# Substitutions in a nanobody designed against a PemK/MazF family toxin

The target was a bacterial PemK/MazF family toxin of a type II toxin-antitoxin system.

Target sequence: MTGSSDQPFIRRDVVLVNFLFSEETGSKRRPVLVLSSPEYHQGRQESVVAAVTSNTRRVLPGDLLMDDWEHAGLPLPSVVTGIIRTIKQGMIERKLGQVSDKDMANVEINLINTLGLKG

Starting nanobody (VHH), numbered sequentially along the chain: DVQLVESGGGLVQAGGSLRLSCAASGFTSSDYNMYWGRQAPGKGREWVSGISYDGSLIAYASSVKGRFTISRDNAKNTLYLQMNNLKPEDTALYYCARIDLGPIDFYYWGQGTQVTVSS

Co-folded model of the target and the binder:
């Protein structure tokens, strides 16, 4: 696992995550958006991410239909879901791209609302 | 018993053409978004072209637009990539991938088929 000073990813990065336990023998990966800051990543093994899906038929409260999925390195129109997870940083395989400034601003608005924060 | 088996790769001169096939078994391909990706020697995986479950949305990486055509034949459970005007930089292991149509994408990859473009 790379150290925090050499992290291959930052907030806004869309990365592939490899689950090592029950799926270690399979070719299973999933795209996620890194939400947590570099400061959060220092001194711990975790990262906070939002799940990404190309299922554009199902856009729920808290989801963002991306304006620029291509910049994010995704092969099809995609949604940053309101499904938030904590993962181990060591599960991150590689960077696909980054969400655009516009899309990230909207993700942040949705996150504030999803978590019931007063902005 | 989910399997994705790519075929149609080989050695081809620059300017030539190849048609790749991806035979799917153990699932109904019309229930899933799919894509072709590639991995050049010493490089990470990158997507090449994606197609939605019903064929209504198609996307291409800028490096292959106008040269490659993705298609699917749901009756045969098969994904295709027609590659024209091949260039040496197209040399790579080409793999097809299944994207689950759930609230969270999971990518499943085949083993790939080698395409080598000589000058």
């Amino acid at each position: 696992m790379t150290g925090s000073s050499d992290q291959p990813f930052i907030r806004r990065d869309v990365v592939l995550v490899n689950f090592l336990f029950s799926e270690e023998t399979g070719s299973k990966r999933r795209p996620v958006l890194v939400l947590s800051s570099p400061e959060y990543h220092q001194g711990r093994q975790e990262s906070v991410v939002a799940a990404v899906t190309s299922n554009t038929r199902r856009v729920l409260p808290g989801d963002l239909l991306m304006d620029d999925w291509e910049h994010a390195g995704l092969p099809l129109p995609s949604v940053v879901t309101g499904i938030i997870r904590t993962i181990k940083q060591g599960m991150i395989e590689r960077k696909l791209g980054q969400v655009s400034d516009k899309d990230m601003a909207n993700v942040e608005i949705n996150l504030i609302n999803t978590l019931g924060l007063k902005g | 018993d989910v399997q994705l088996v790519e075929s149609g790769g080989g050695l081809v001169q620059a300017g030539g053409s190849l048609r790749l096939s991806c035979a799917a078994s153990g699932f109904t391909s019309s229930d899933y978004n799919m894509y072709w990706g590639r991995q050049a020697p010493g490089k990470g995986r990158e997507w090449v072209s994606g197609i939605s479950y019903d064929g209504s949305l198609i996307a291409y990486a800028s490096s292959v637009k106008g040269r490659f055509t993705i298609s699917r034949d749901n009756a045969k459970n098969t994904l295709y990539l027609q590659m024209n005007n091949l260039k040496p930089e197209d040399t790579a292991l080409y793999y097809c991938a299944r994207i689950d149509l759930g609230p969270i994408d999971f990518y499943y990859w085949g083993q790939g088929t080698q395409v080598t473009v000589s000058s």

All structures and binding outcomes below were computed rather than measured, and experiments might show otherwise.

## 1. Candidate G102->N

The G102->N variant was built from the starting design, the first parent, and was predicted to be the weaker binder. In the parent, the backbone of CDR3 residue G102 formed a hydrogen bond with target T53. With asparagine, the nanobody could not be placed reliably on the target. The loop may need glycine's small size or conformational freedom to make that bond, and G102 was kept.

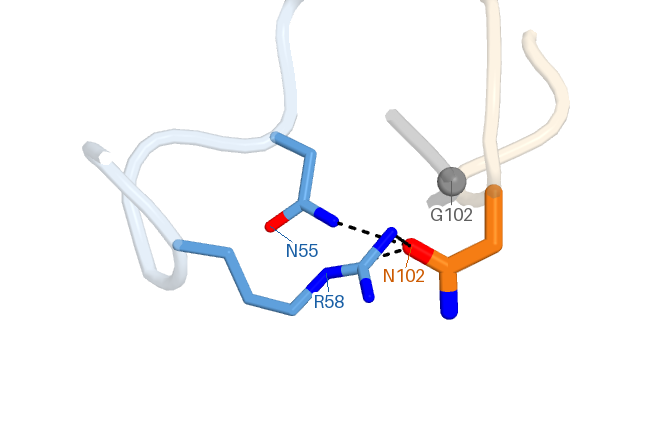
G102->N near target N55 and R58, with the old residue in gray, the new side chain in orange and target residues in blue. Only one of the repeated predictions is pictured each time, with dashes for its possible hydrogen bonds; the description keeps to bonds found in a majority of the models.

## 2. Candidate L57->I

In the model, L57->I appeared to leave the nanobody better at binding the target. Both side chains at this CDR2 position rested against target P77, and a new contact appeared elsewhere, between binder F106 and target F21. The β-branched isoleucine may fit the proline ring better, although the local contacts did not distinguish the two isomers. This candidate became the parent.

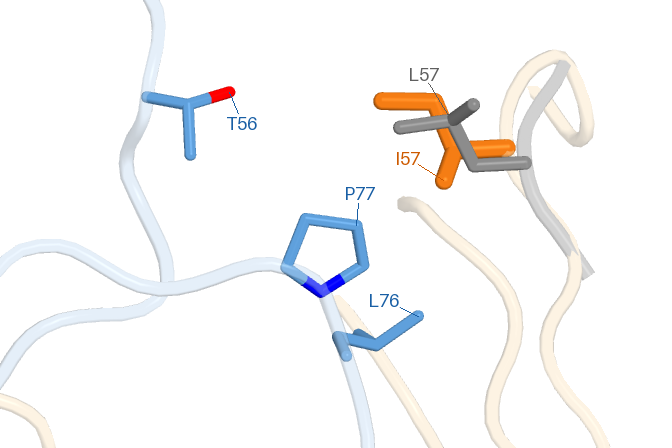
L57->I beside target T56, L76 and P77.

## 3. Candidate Y107->F

The predicted complex bearing Y107->F was far looser than the parent's. In CDR3, Y107 had lain against target L16 and P31 and shared a main-chain hydrogen bond with target R29. The variant yielded no dependable binding geometry. Since phenylalanine lacks only the hydroxyl, that group seemed important, though none of the contacts showed why. Y107 was retained.

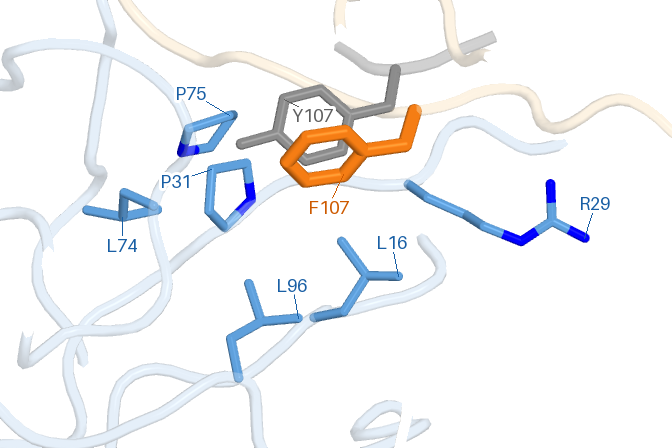
Y107->F among target residues including L16, R29 and P31.

## 4. Candidate N33->D

When N33->D was compared with the parent for predicted binding, the advantage went to the parent. Aspartate kept this CDR1 residue's hydrogen bond to target S54 and its contact with target L76, while binder Y107 gained a contact with target R29. The contacts therefore did not explain the decline. One possibility is the cost of partly burying a charge beside a leucine.

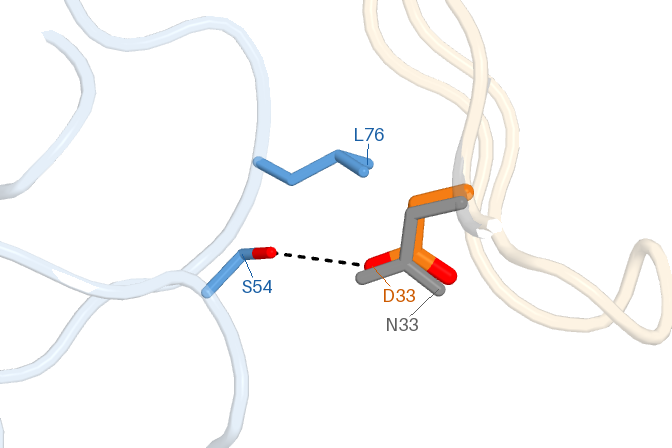
N33->D with target S54 and L76.

## 5. Candidate I51->P

It seemed that I51->P left computed affinity for the target far lower. CDR2 residue I51 only grazed target L76, yet the proline variant had no credible docked arrangement. So marginal a contact was unlikely to account for the loss. More plausibly, proline, which lacks an amide hydrogen and restricts the backbone, distorted the strand leading into the loop.

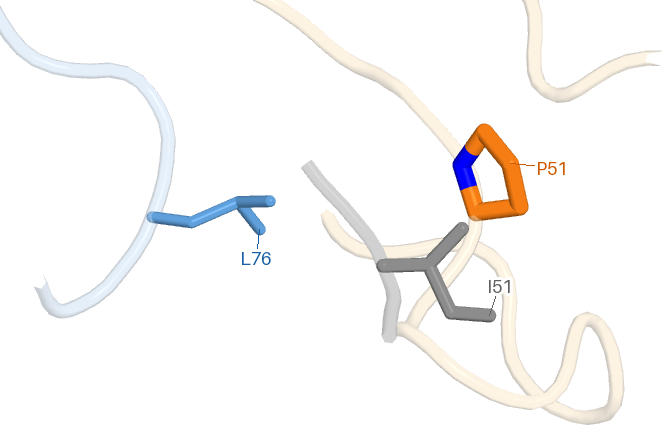
I51->P near target L76.

## 6. Candidate S29->F

Built from the same parent, the S29->F variant was modelled as the weaker binder. Neither residue at this CDR1 position engaged the target consistently. Elsewhere, binder W47 lost a hydrogen bond to the backbone of target L74, and binder F106 lost its contact with target F21. The bulky ring may have acted indirectly, by shifting CDR1 and with it the seating of the nanobody.

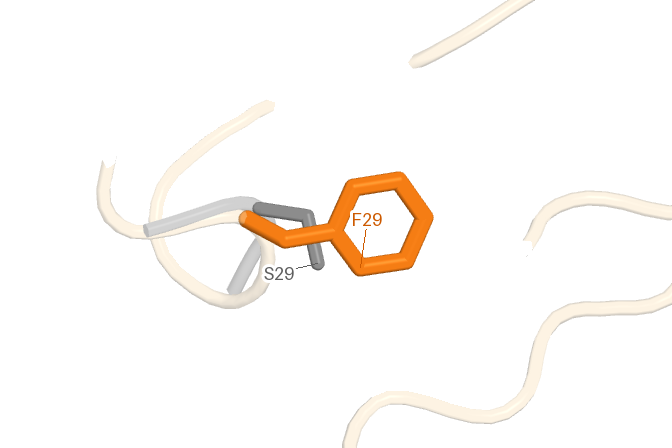
S29->F, with no target residue close enough to be drawn.

## 7. Candidate N33->W

In the model, N33->W appeared to make the nanobody far worse at binding. N33 had been hydrogen-bonded to target S54 while touching target L76, and with tryptophan no trustworthy complex emerged. The indole was probably too large for the space beside these residues and unable to reproduce the small amide's bonding geometry.

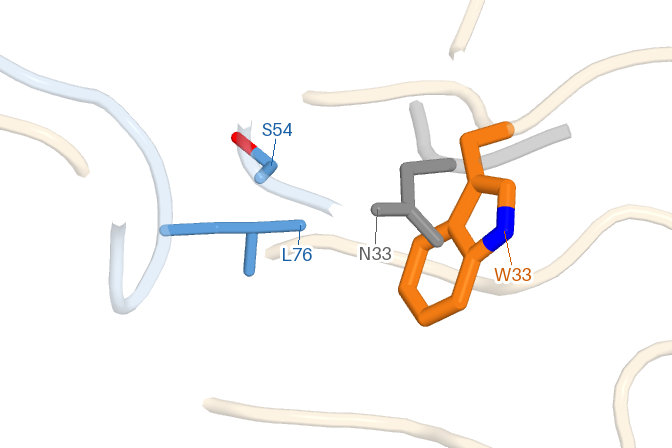
N33->W beside target S54 and L76.

## 8. Candidate S52->L

With S52->L, the complex was expected to be much looser than with the parent. S52, in CDR2, made only glancing contact with target L76, and the variant's position on the target was left uncertain. Although a leucine might seem a natural partner for another leucine, the result suggested too little room for it, or a role for serine in shaping the loop.

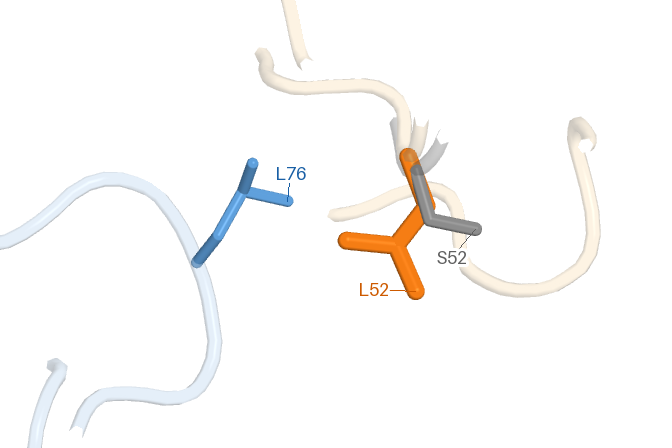
S52->L next to target L76.

## 9. Candidate I99->P

Between I99->P and the parent, predicted binding favored the parent by a wide margin. I99, early in CDR3, lightly brushed target S54, P75 and L76, whereas the proline variant settled into no well-defined binding mode. Constraining the backbone here may have redirected the rest of CDR3, which supplied much of the interface.

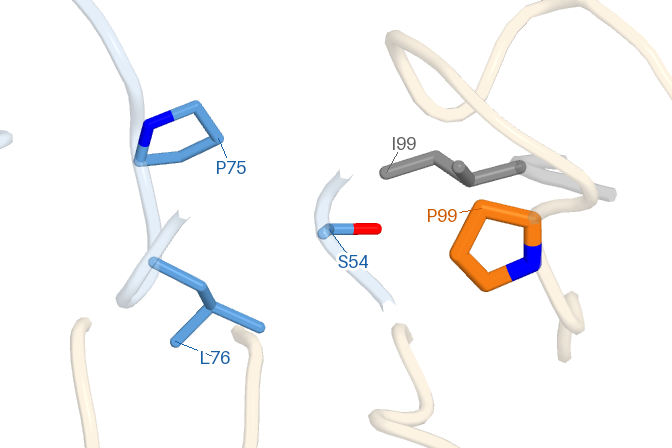
I99->P with target S54, P75 and L76.

## 10. Candidate D105->L

D105->L appeared to leave predicted affinity far lower. In the parent, CDR3 residue D105 nestled against target P31, T53 and S54 and formed a main-chain hydrogen bond with target V52. It was also hydrogen-bonded to target T53 and S54, including the backbone of the latter. No reliable complex was obtained with leucine, which presumably pushed a nonpolar group among hydrogen-bonding partners it could not satisfy. The parent still carried L57->I alone.

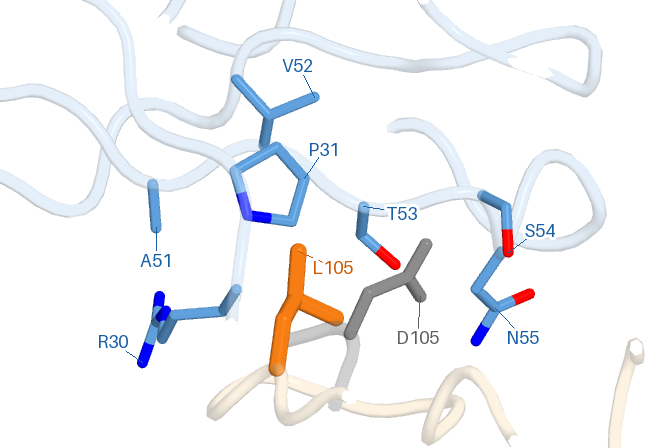
D105->L among target residues including P31, V52, T53 and S54.

## 11. Candidate F106->S

The F106->S variant, built from that parent, was predicted to be the stronger binder. In CDR3, F106 had leaned on target F21, K28 and R30. Serine gave up the F21 contact, stayed against K28 and formed a hydrogen bond with R30. A small hydroxyl-bearing side chain apparently suited this basic patch better than an aromatic ring did. The substitution was carried forward with L57->I.

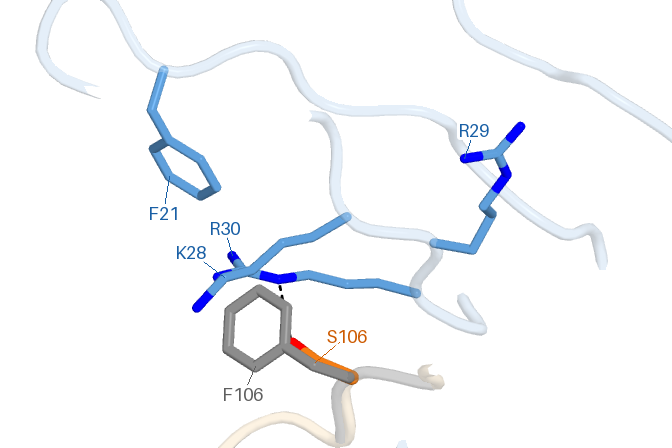
F106->S beside target F21, K28, R29 and R30.

## 12. Candidate I104->M

In the model, I104->M appeared to improve binding. At this CDR3 position, isoleucine had contacted target R30, A51 and I83. Methionine kept R30 and A51 and reached target R85 in place of I83. Its longer, flexible chain may have conformed better to the alanine and the aliphatic portions of the arginines. Although the salt bridge between binder D54 and target R57 was lost in this structure, the candidate became the parent.

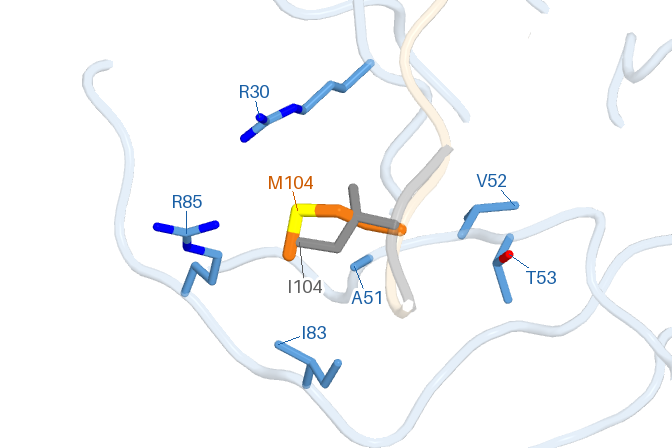
I104->M among target residues including R30, A51, I83 and R85.

## 13. Candidate D105->G

The complex bearing D105->G was predicted to be looser than the parent's. Glycine lost the aspartate's hydrogen bonds and merely skimmed target R29, R30, P31, V52 and T53. Binder M104 also lost contact with target A51, while binder L101 gained a contact and a backbone hydrogen bond with target N55. As with leucine, removal of the carboxylate was the likely cause. Glycine may have cost less because it put no nonpolar bulk in the polar site. D105 was kept.

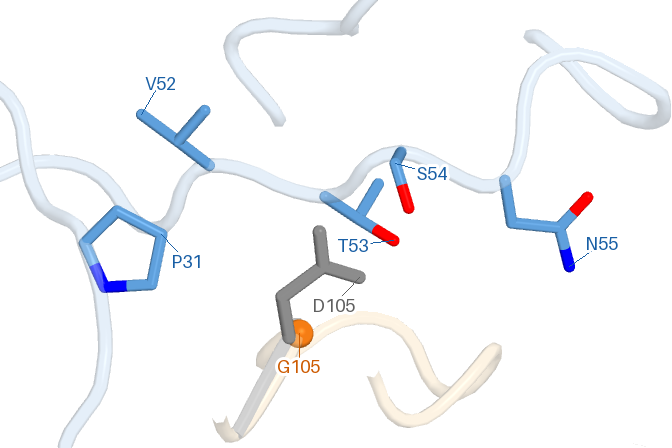
D105->G with target P31, V52, T53, S54 and N55.

## 14. Candidate L101->I

When L101->I was set against the parent, the advantage in computed binding went to the variant. Leucine at this CDR3 position had scarcely reached target S54 and N55, whereas isoleucine sat against N55. Branching closer to the backbone may have placed the side chain where it could meet that residue. The substitution was incorporated into the parent.

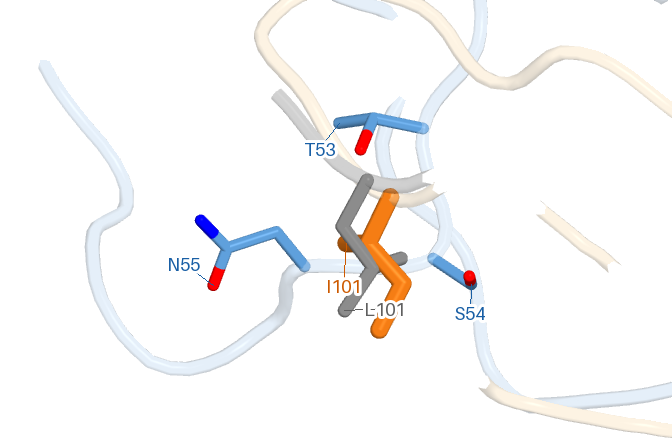
L101->I near target T53, S54 and N55.

## 15. Candidate I51->W

It seemed that I51->W left modelled affinity lower. Like isoleucine, tryptophan only grazed target L76, so the added bulk brought no closer engagement. Binder S106 picked up a contact with target K28, which did not explain the decline. Together with the proline result, this suggested that I51 mattered mainly in supporting CDR2, and it was retained.

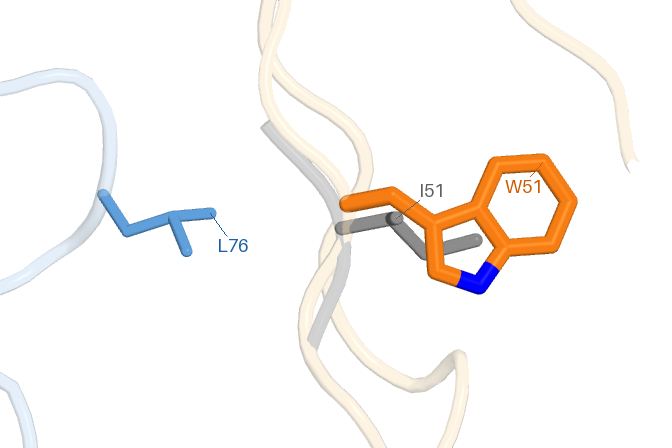
I51->W beside target L76.

## 16. Candidate N33->L

The N33->L variant was built from the parent and was predicted to be much the weaker binder. Leucine preserved the contact with target L76 but lost the hydrogen bond to target S54. New contacts of binder I101 with target S54, and of binder S106 and Y108 with target K28, did not compensate. Alongside the aspartate and tryptophan results, this pointed to a need for a compact, neutral side chain able to form hydrogen bonds.

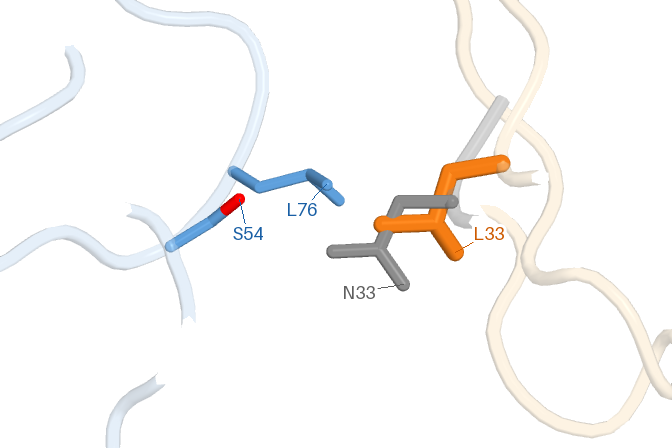
N33->L near target S54 and L76.

## Final design and the features favored by the predictions

The best design was candidate 14, which carried L57->I + L101->I + I104->M + F106->S and was predicted to bind far better than the starting nanobody.

Final sequence: DVQLVESGGGLVQAGGSLRLSCAASGFTSSDYNMYWGRQAPGKGREWVSGISYDGSIIAYASSVKGRFTISRDNAKNTLYLQMNNLKPEDTALYYCARIDIGPMDSYYWGQGTQVTVSS

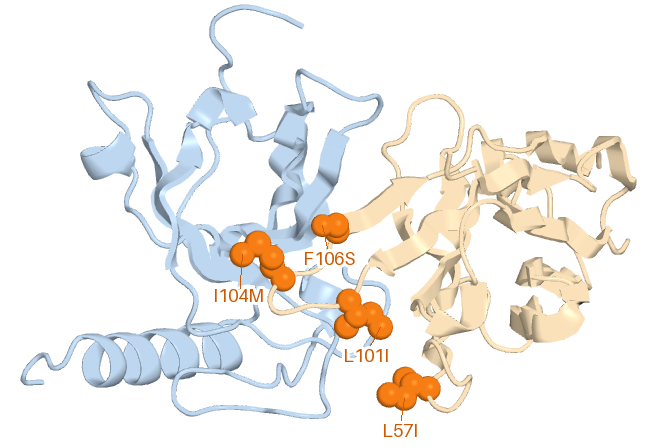
The whole final complex, with the target in pale blue, the binder in pale orange and the side chains that differ from the start as orange spheres.

The final interface was modelled with confidence. In this structure, binder M104 lay against target I83 rather than R85, and the salt bridge from binder D54 to target R57 was present, so those changes in candidate 12 were not lasting features. Several aromatic binder residues also made contacts but were never varied: Y35 with target P75, W47 with target E70 and G73 to P75, Y53 with target R57, and W109 with target L16 and R29.

The predictions favored a CDR3 that formed backbone hydrogen bonds with target R29, V52 and T53. Within that loop, they favored aspartate at 105 for the polar site at target T53 and S54, tyrosine at 107 against target L16 and P31, and glycine at 102. A flexible methionine at 104 and a small polar serine at 106 were preferred around target R30. Outside CDR3, asparagine at binder position 33 suited target S54 and L76 better than any replacement tried. Isoleucine was preferred to leucine at binder positions 57 and 101, facing target P77 and N55 respectively.

On the binder, the predictions disfavored proline at 51 or 99, added bulk at 29, 51, 52 or 102, and an acidic or hydrophobic residue at 33. They also disfavored removing the D105 carboxylate or the Y107 hydroxyl. Even positions that hardly met the target were sensitive, so the modelled preference was for preserving loop shape and polar anchors while refining the fit of the side chains around them.